A nanobody against a dinitrogenase iron-molybdenum cofactor biosynthesis protein

The target was a dinitrogenase iron-molybdenum cofactor biosynthesis protein from Actinomycetota, and the binder a 118-residue nanobody. All structures and binding changes were computed, not measured in the lab.

Target sequence: MKIAVTSRGPNASDPFDQRFGRAPYFLVYDTASDSWSAFDNTENKEAQSGAGIGAATKVAETGATTVITGHVGPKAERALQAAGIKIVLSTAQTVEEALKQHIEKK

Starting design: QVQLVEYGGGSVQAGGYLRLSCVASGSLSGIVITGWYRQAPGKERELVASITKYGTTDYADSVKGRFTISRDNAKNTVYLQMNSLKPEDTAVYYCAAARITDDPRTYWGQGTQVTVSS

This is the structural model for those sequences.
């Protein structure tokens, strides 16, 4: 299972980013391989409009079916739902903390 | 605008195998991810497996190692190879494809029944 997390930087120890569309990175954790991959979202970070749709497209393209983030606008929410991507809200400080809270809550 | 047709459902004994096909037609530009979902009686529809337009896959934990999703772009077809089938895999299986634009859409097939008897 692949889980995407919005991040301020490319490492799992980096700060969690509360913004879905404008986070500079998505970090994807693969539970099968116990590994992280970083995906650059900086083109959407700088977008004047459509950042949420662009971000949803990037998450879908990673193959992740869950995204952990802090806030999702209505257009991004519809796009994620259309792609079958579950939205999990978090207030964690770091990416790895956000993932641990999600896994332990289950 | 996008039509999805599932093939390959049927009845098998536990431990058997089936291969489902999802053939897509219509305006396919902008489809970023295609998936197989299933719905058993009295349960909610759940994602089983997904494949991106670049070939990246994901699986539900309950089917990992037993099911394999793949695609043939020349035929606009996505497959689900289902091995080591169990009675709990019994469900209607649906193909779904997502277009992500300013007006995001999910397109669904009509579903195909898979029945696994013990």
């Amino acid at each position: 299972m692949k889980i995407a997390v919005t991040s301020r930087g490319p490492n799992a120890s980096d700060p969690f980013d509360q913004r879905f569309g404008r986070a500079p990175y998505f970090l994807v954790y693969d539970t099968a391989s116990d590994s992280w991959s970083a995906f650059d979202n900086t083109e959407n970070k700088e977008a004047q409009s459509g950042a949420g749709i662009g971000a949803a497209t990037k998450v879908a393209e990673t193959g992740a079916t869950t995204v952990i983030t802090g806030h999702v606008g209505p257009k991004a929410e519809r796009a994620l739902q259309a792609a079958g991507i579950k939205i999990v809200l978090s207030t964690a400080q770091t990416v790895e903390e956000a993932l641990k809270q999600h896994i332990e809550k289950k | 605008q996008v039509q999805l047709v599932e093939y390959g459902g049927g009845s098998v004994q536990a431990g058997g195998y089936l291969r489902l096909s999802c053939v897509a037609s219509g305006s396919l530009s902008g489809i970023v991810i295609t998936g197989w979902y299933r719905q058993a009686p009295g349960k909610e529809r759940e994602l089983v497996a997904s494949i991106t337009k670049y070939g990246t896959t994901d699986y539900a934990d309950s089917v990992k190692g037993r099911f394999t999703i793949s695609r043939d772009n020349a035929k606009n077809t996505v497959y689900l190879q289902m091995n080591s089938l169990k009675p709990e895999d019994t469900a209607v299986y649906y193909c779904a494809a997502a277009r992500i634009t300013d007006d995001p859409r999910t397109y669904w097939g009509q579903g195909t029944q898979v029945t696994v008897s013990s």

Residues were numbered sequentially along each chain, not by an antibody scheme. At the start, CDR2 lay against the target's N-terminal M1 and K2, helical E61 and loop residue T65. CDR3 met the target helix bearing R78, A79, A82 and A83, with CDR1's I33 also on A83. Framework residues L47 and K64 rested on target T65 and A32, respectively. Each trial made swaps in the working design, the best so far.

Trial 1. With P104L, the binder was predicted to grip the target far worse. The CDR3 proline had rested against target R78 and A79, whereas the leucine variant could not be placed reliably. Proline's rigidity may have mattered in this version of the loop. The starting design was kept.

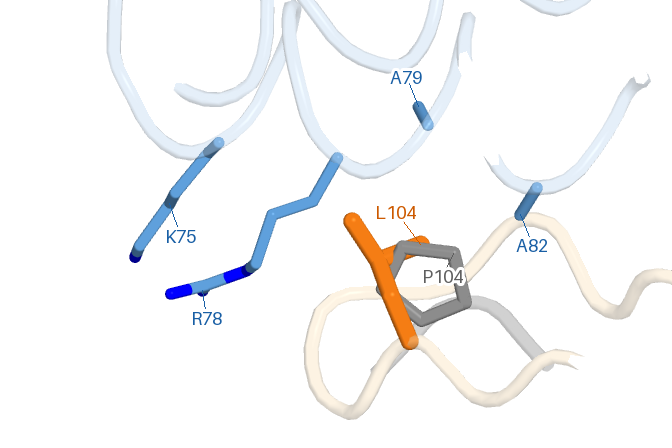
P104L beside target K75, R78, A79 and A82, with the old side chain gray, the new one orange and target residues blue. Dashes in these pictures mark polar contacts in a single prediction; some don't hold up in repeat predictions, and the text doesn't count them.

Trial 2. I33R/D58N/A98F seemed to help predicted binding and became the working design. In CDR1, I33 had touched target A83, while arginine hydrogen-bonded to the backbone of A83 and G84, plausibly suiting the exposed carbonyls at a helix end. CDR2's N58 kept aspartate's hydrogen bonds to target K2 and T65 and added one to the G63 backbone. CDR3's F98 covered target A82, A83 and G84, where alanine had reached only A83. Binder T56, Y59 and D61 also gained contacts, and P104 left target R78. No single swap could be credited.

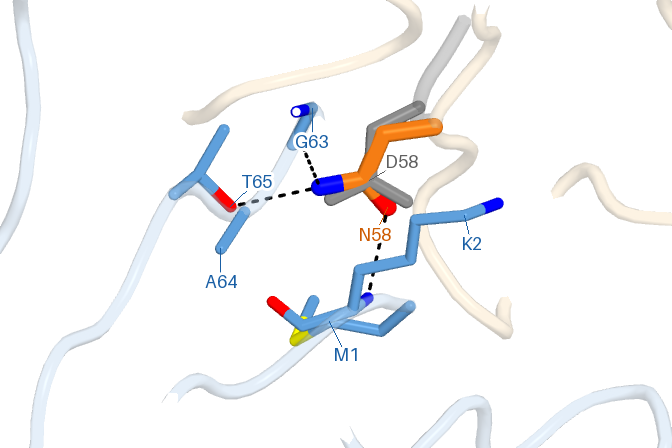
D58N beside target M1, K2, G63, A64 and T65.

Trial 3. The binder with Y54G/T56I/N58D was a comparable predicted hit to the working design and was not kept. Within CDR2, glycine gave up tyrosine's contact with target E61, and position 56 shifted from target K2 to T62. Aspartate formed a salt bridge with target K2 but lacked asparagine's hydrogen bonds to G63 and T65. Binder K53, Y59 and D61 also lost polar contacts, so gains and losses may have cancelled.

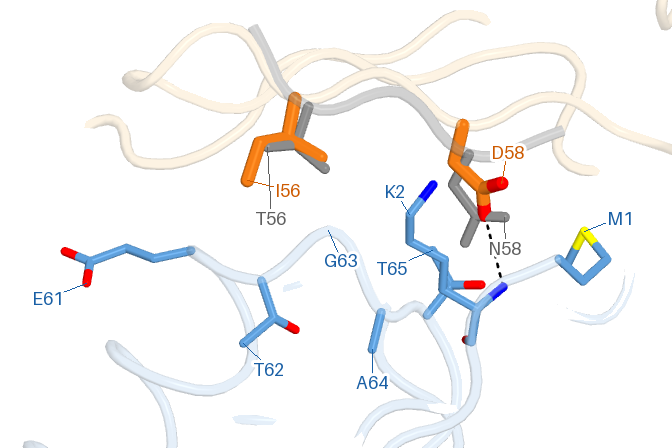
N58D and T56I beside target M1, K2 and E61 through T65.

Trial 4. With T56L/Y59P, the binder was expected to grip worse, and both swaps were dropped. Leucine met target T62 in place of K2. Y59 had made a backbone-to-backbone hydrogen bond with target M1, which proline, lacking an amide hydrogen, only grazed. Binder N58 also lost target M1, and D61 lost target T31, suggesting that this edge had loosened.

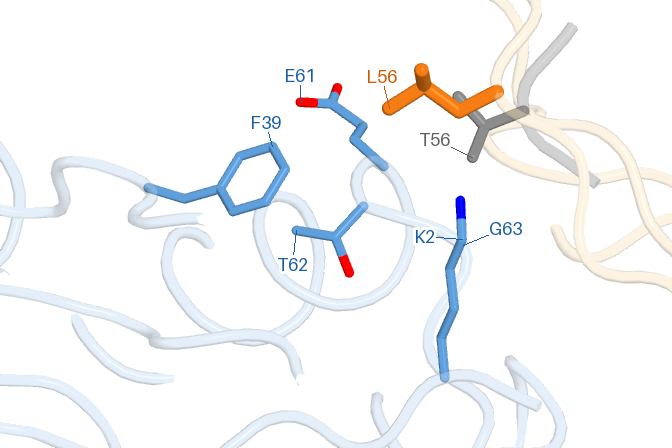
T56L beside target K2, F39, E61, T62 and G63.

Trial 5. K53R/T106S appeared to help modelled binding and was carried forward. Arginine preserved lysine's salt bridge from CDR2 to target E61. In CDR3, serine only brushed target A82, whose backbone threonine had hydrogen-bonded. Binder D61 gained a hydrogen bond to the target's M1 backbone. Arginine's broader charged group may have suited the glutamate, but neither swap was tested alone.

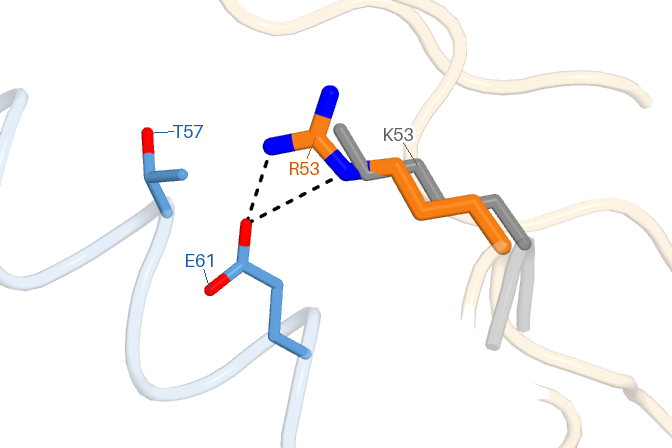
K53R beside target T57 and E61.

Trial 6. The binder with T101G/P104L was a stronger predicted hit and became the working design. T101 had scarcely reached target I53, and glycine made no lasting contact. Leucine lay against target R78 and A79, where proline had met only A79, and binder V32 gained target A60. Since P104L alone had fared badly in trial 1, either glycine's flexibility or the swaps adopted in between may have let CDR3 accommodate it.

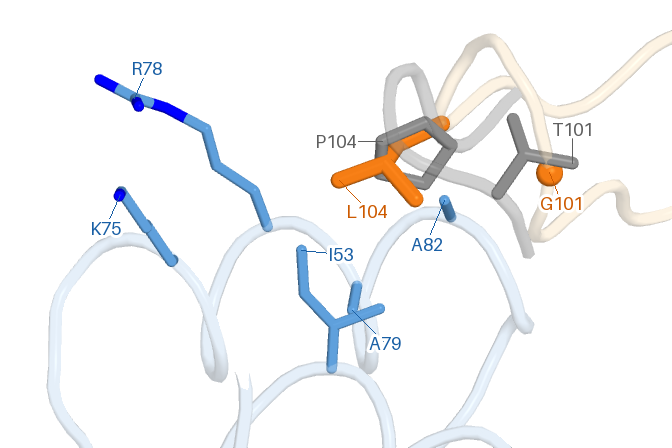
P104L and T101G beside target I53, K75, R78, A79 and A82.

Trial 7. With G30S/S106E, the computed grip was far worse, and the working design stood. CDR1's G30 had made no lasting contact and S106 had only skimmed target A82, yet the variant had no dependable placement. Those sparse contacts did not explain the loss.

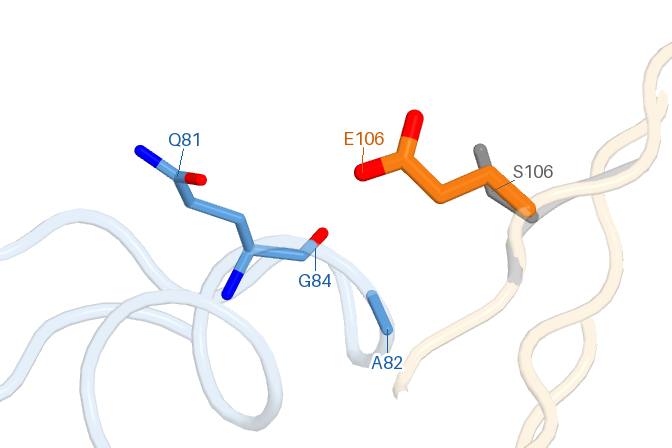
S106E, laid onto the earlier design's pose, beside target Q81, A82 and G84.

Trial 8. N58Y seemed to hurt predicted binding severely and was discarded. Asparagine had nestled against target M1 and K2 while hydrogen-bonding to K2, G63 and T65. With tyrosine, no convincing arrangement emerged. The ring was probably too bulky for this polar niche and could not reproduce the amide's bonds.

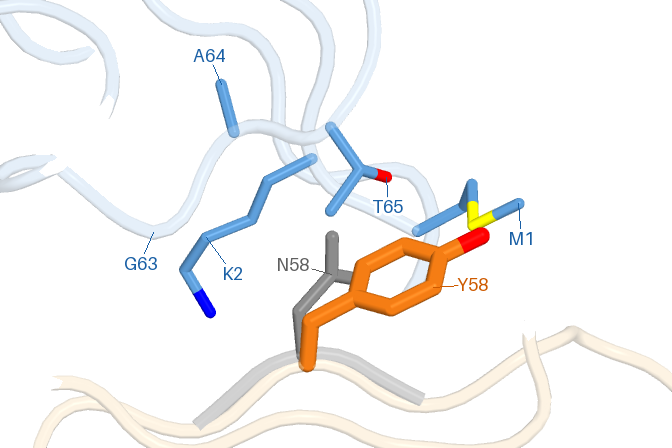
N58Y, laid onto the earlier design's pose, beside target M1, K2, G63, A64 and T65.

Trial 9. The binder with F98A was a far weaker predicted hit, so F98 stayed. Removing the ring that covered target A82, A83 and G84 left the binder's position uncertain. This isolated reversal of a trial 2 swap suggested that these small target residues offered a flat surface that alanine could not span.

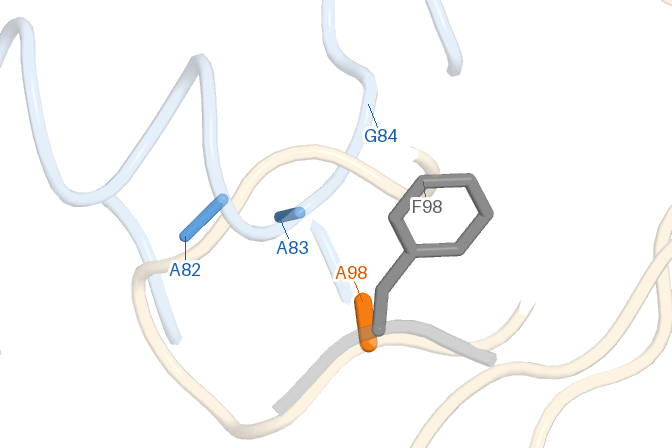
F98A, laid onto the earlier design's pose, beside target A82, A83 and G84.

Trial 10. With Y54G, the binder was predicted to grip better, and the swap was adopted. Tyrosine had leaned on target E61 and glycine made no persistent contact, so the contacts did not explain the gain. Glycine may have eased the CDR2 turn, a benefit perhaps masked in trial 3 by the accompanying swaps or the earlier background.

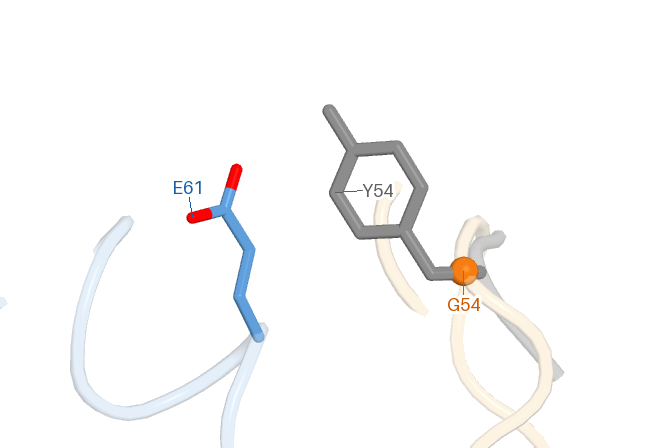
Y54G beside target E61.

Trial 11. R33H/T56E appeared to hurt computed binding greatly and was dropped. R33 had touched target T65 and bonded to the A83 and G84 backbone, while T56 had rested on target K2. The variant could not be positioned with confidence. Histidine may have lacked arginine's reach, though the glutamate could also have been responsible.

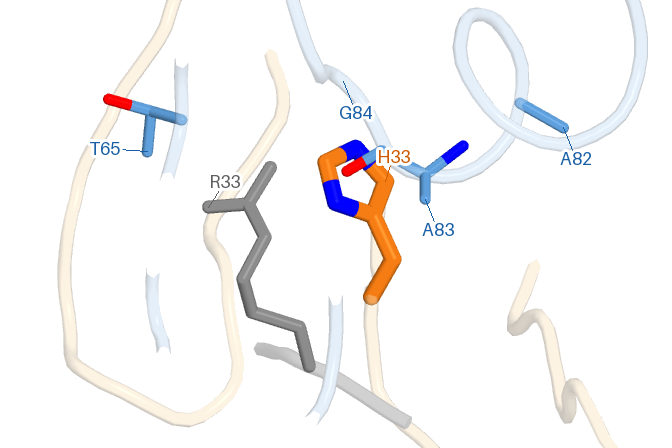
R33H beside target T65, A82, A83 and G84.

Trial 12. The binder with F98V/L104Y was a far weaker modelled hit and was set aside. F98 had covered target A82 through G84, and L104 had met target R78 and A79. With both replaced, no reliable complex emerged. Valine may have been too small, tyrosine too large, or both.

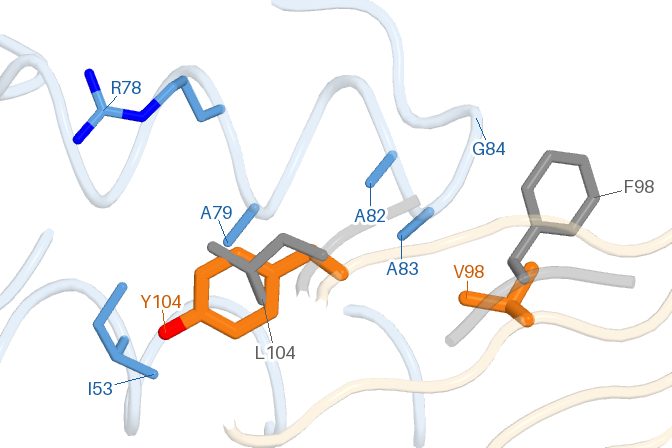
L104Y and F98V beside target I53, R78, A79, A82, A83 and G84.

Trial 13. With Y59V/L104Y, the expected grip was far worse, and neither swap was kept. Valine preserved the backbone hydrogen bond to target M1. Y104 kept target A79 but traded R78 for I53, while binder V32, T52 and I100 lost target A60, E61 and A56, respectively. The larger ring may have displaced the loops, although its effect was not isolated.

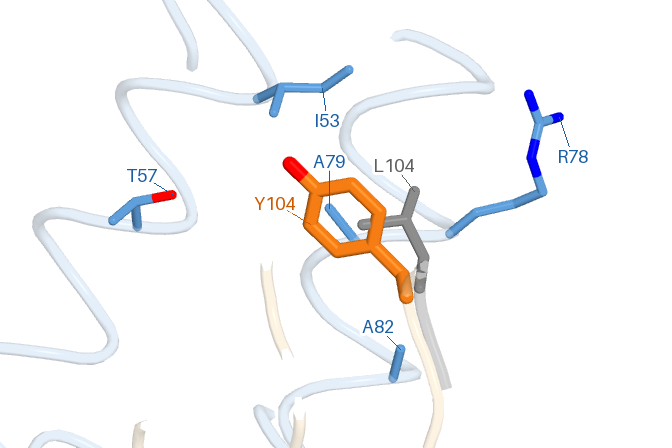
L104Y beside target I53, T57, R78, A79 and A82.

Trial 14. F98W seemed to hurt predicted binding sharply and was rejected. Tryptophan covered target A82, A83 and G84 just as phenylalanine had, so the contacts offered no explanation. Its larger ring may have fitted the same surface less well.

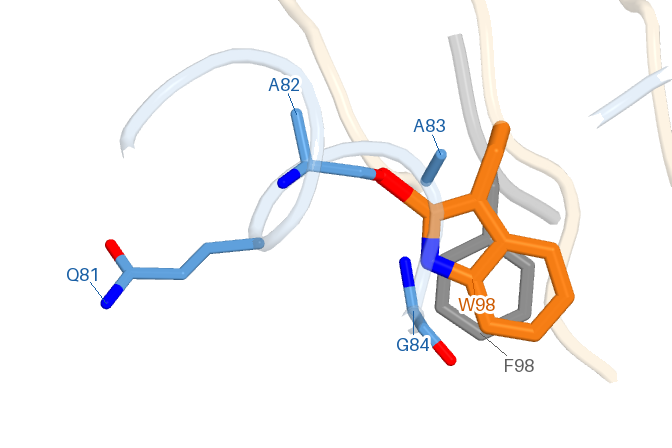
F98W beside target Q81, A82, A83 and G84.

Trial 15. The binder with F98I was a far weaker computed hit, and F98 again stayed. Isoleucine reached only target A83. Binder R33 exchanged its bond to target G84 for one to A64, V32 moved from target A60 to E61, and L104 replaced I100 on target A56. A branched side chain apparently could not substitute for the flat ring.

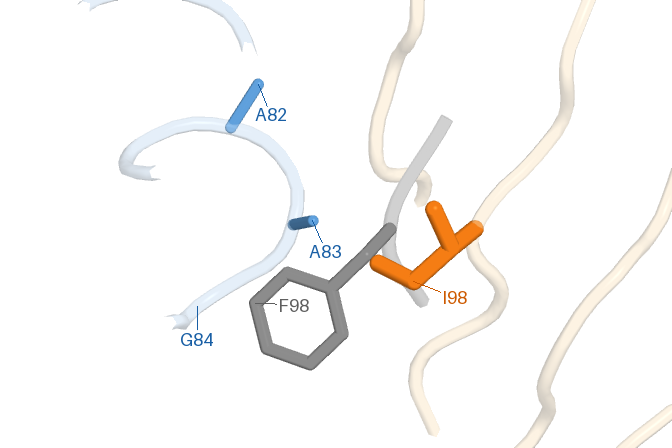
F98I beside target A82, A83 and G84.

Trial 16. With T56S/S106R, the binder was predicted to grip far worse, leaving the working design unchanged. T56 had lain against target K2 and S106 had grazed target A82, but the variant found no trustworthy placement. Together with trial 7, this hinted that long charged side chains suited position 106 poorly, though both trials included another swap.

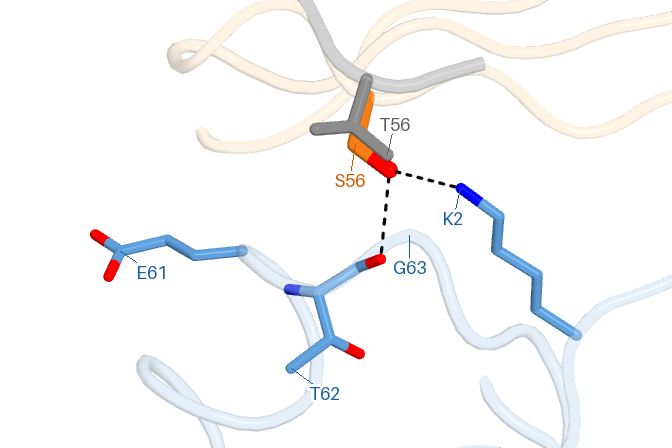
T56S beside target K2, E61, T62 and G63.

The best design was that of trial 10, carrying I33R/K53R/Y54G/D58N/A98F/T101G/P104L/T106S. Its predicted binding was far better than the starting design's, with moderate confidence in the modelled interface.

Final design: QVQLVEYGGGSVQAGGYLRLSCVASGSLSGIVRTGWYRQAPGKERELVASITRGGTTNYADSVKGRFTISRDNAKNTVYLQMNSLKPEDTAVYYCAAFRIGDDLRSYWGQGTQVTVSS

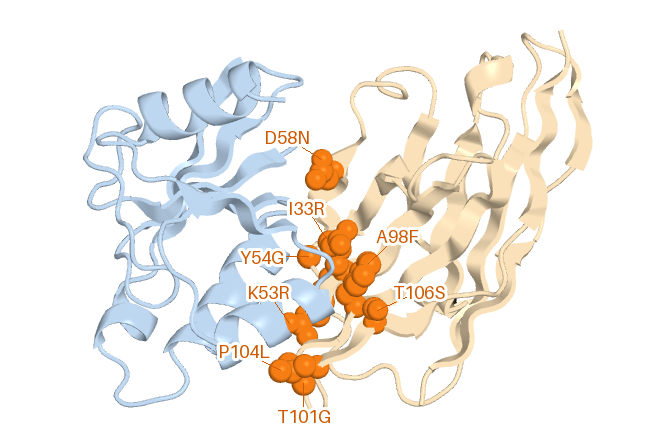
The whole final complex, with the target pale blue, the binder pale orange and side chains that differ from the start as orange spheres.

The predictions favored a binder that covered the target's helix end at A82 through G84 while bonding to its N-terminal region. The clearest preference was phenylalanine at binder position 98, where alanine, isoleucine and tryptophan each fared far worse. Position 58 favored a compact polar residue such as asparagine over tyrosine, and position 54 favored glycine. Grouped swaps supported arginine at 33 for the target backbone, arginine at 53 for target E61, and leucine at 104 against target R78 and A79, the last only in a later design that also had G101. On similarly shared evidence, the predictions argued against proline at 59, tyrosine at 104, long charged residues at 106 and replacing threonine at 56.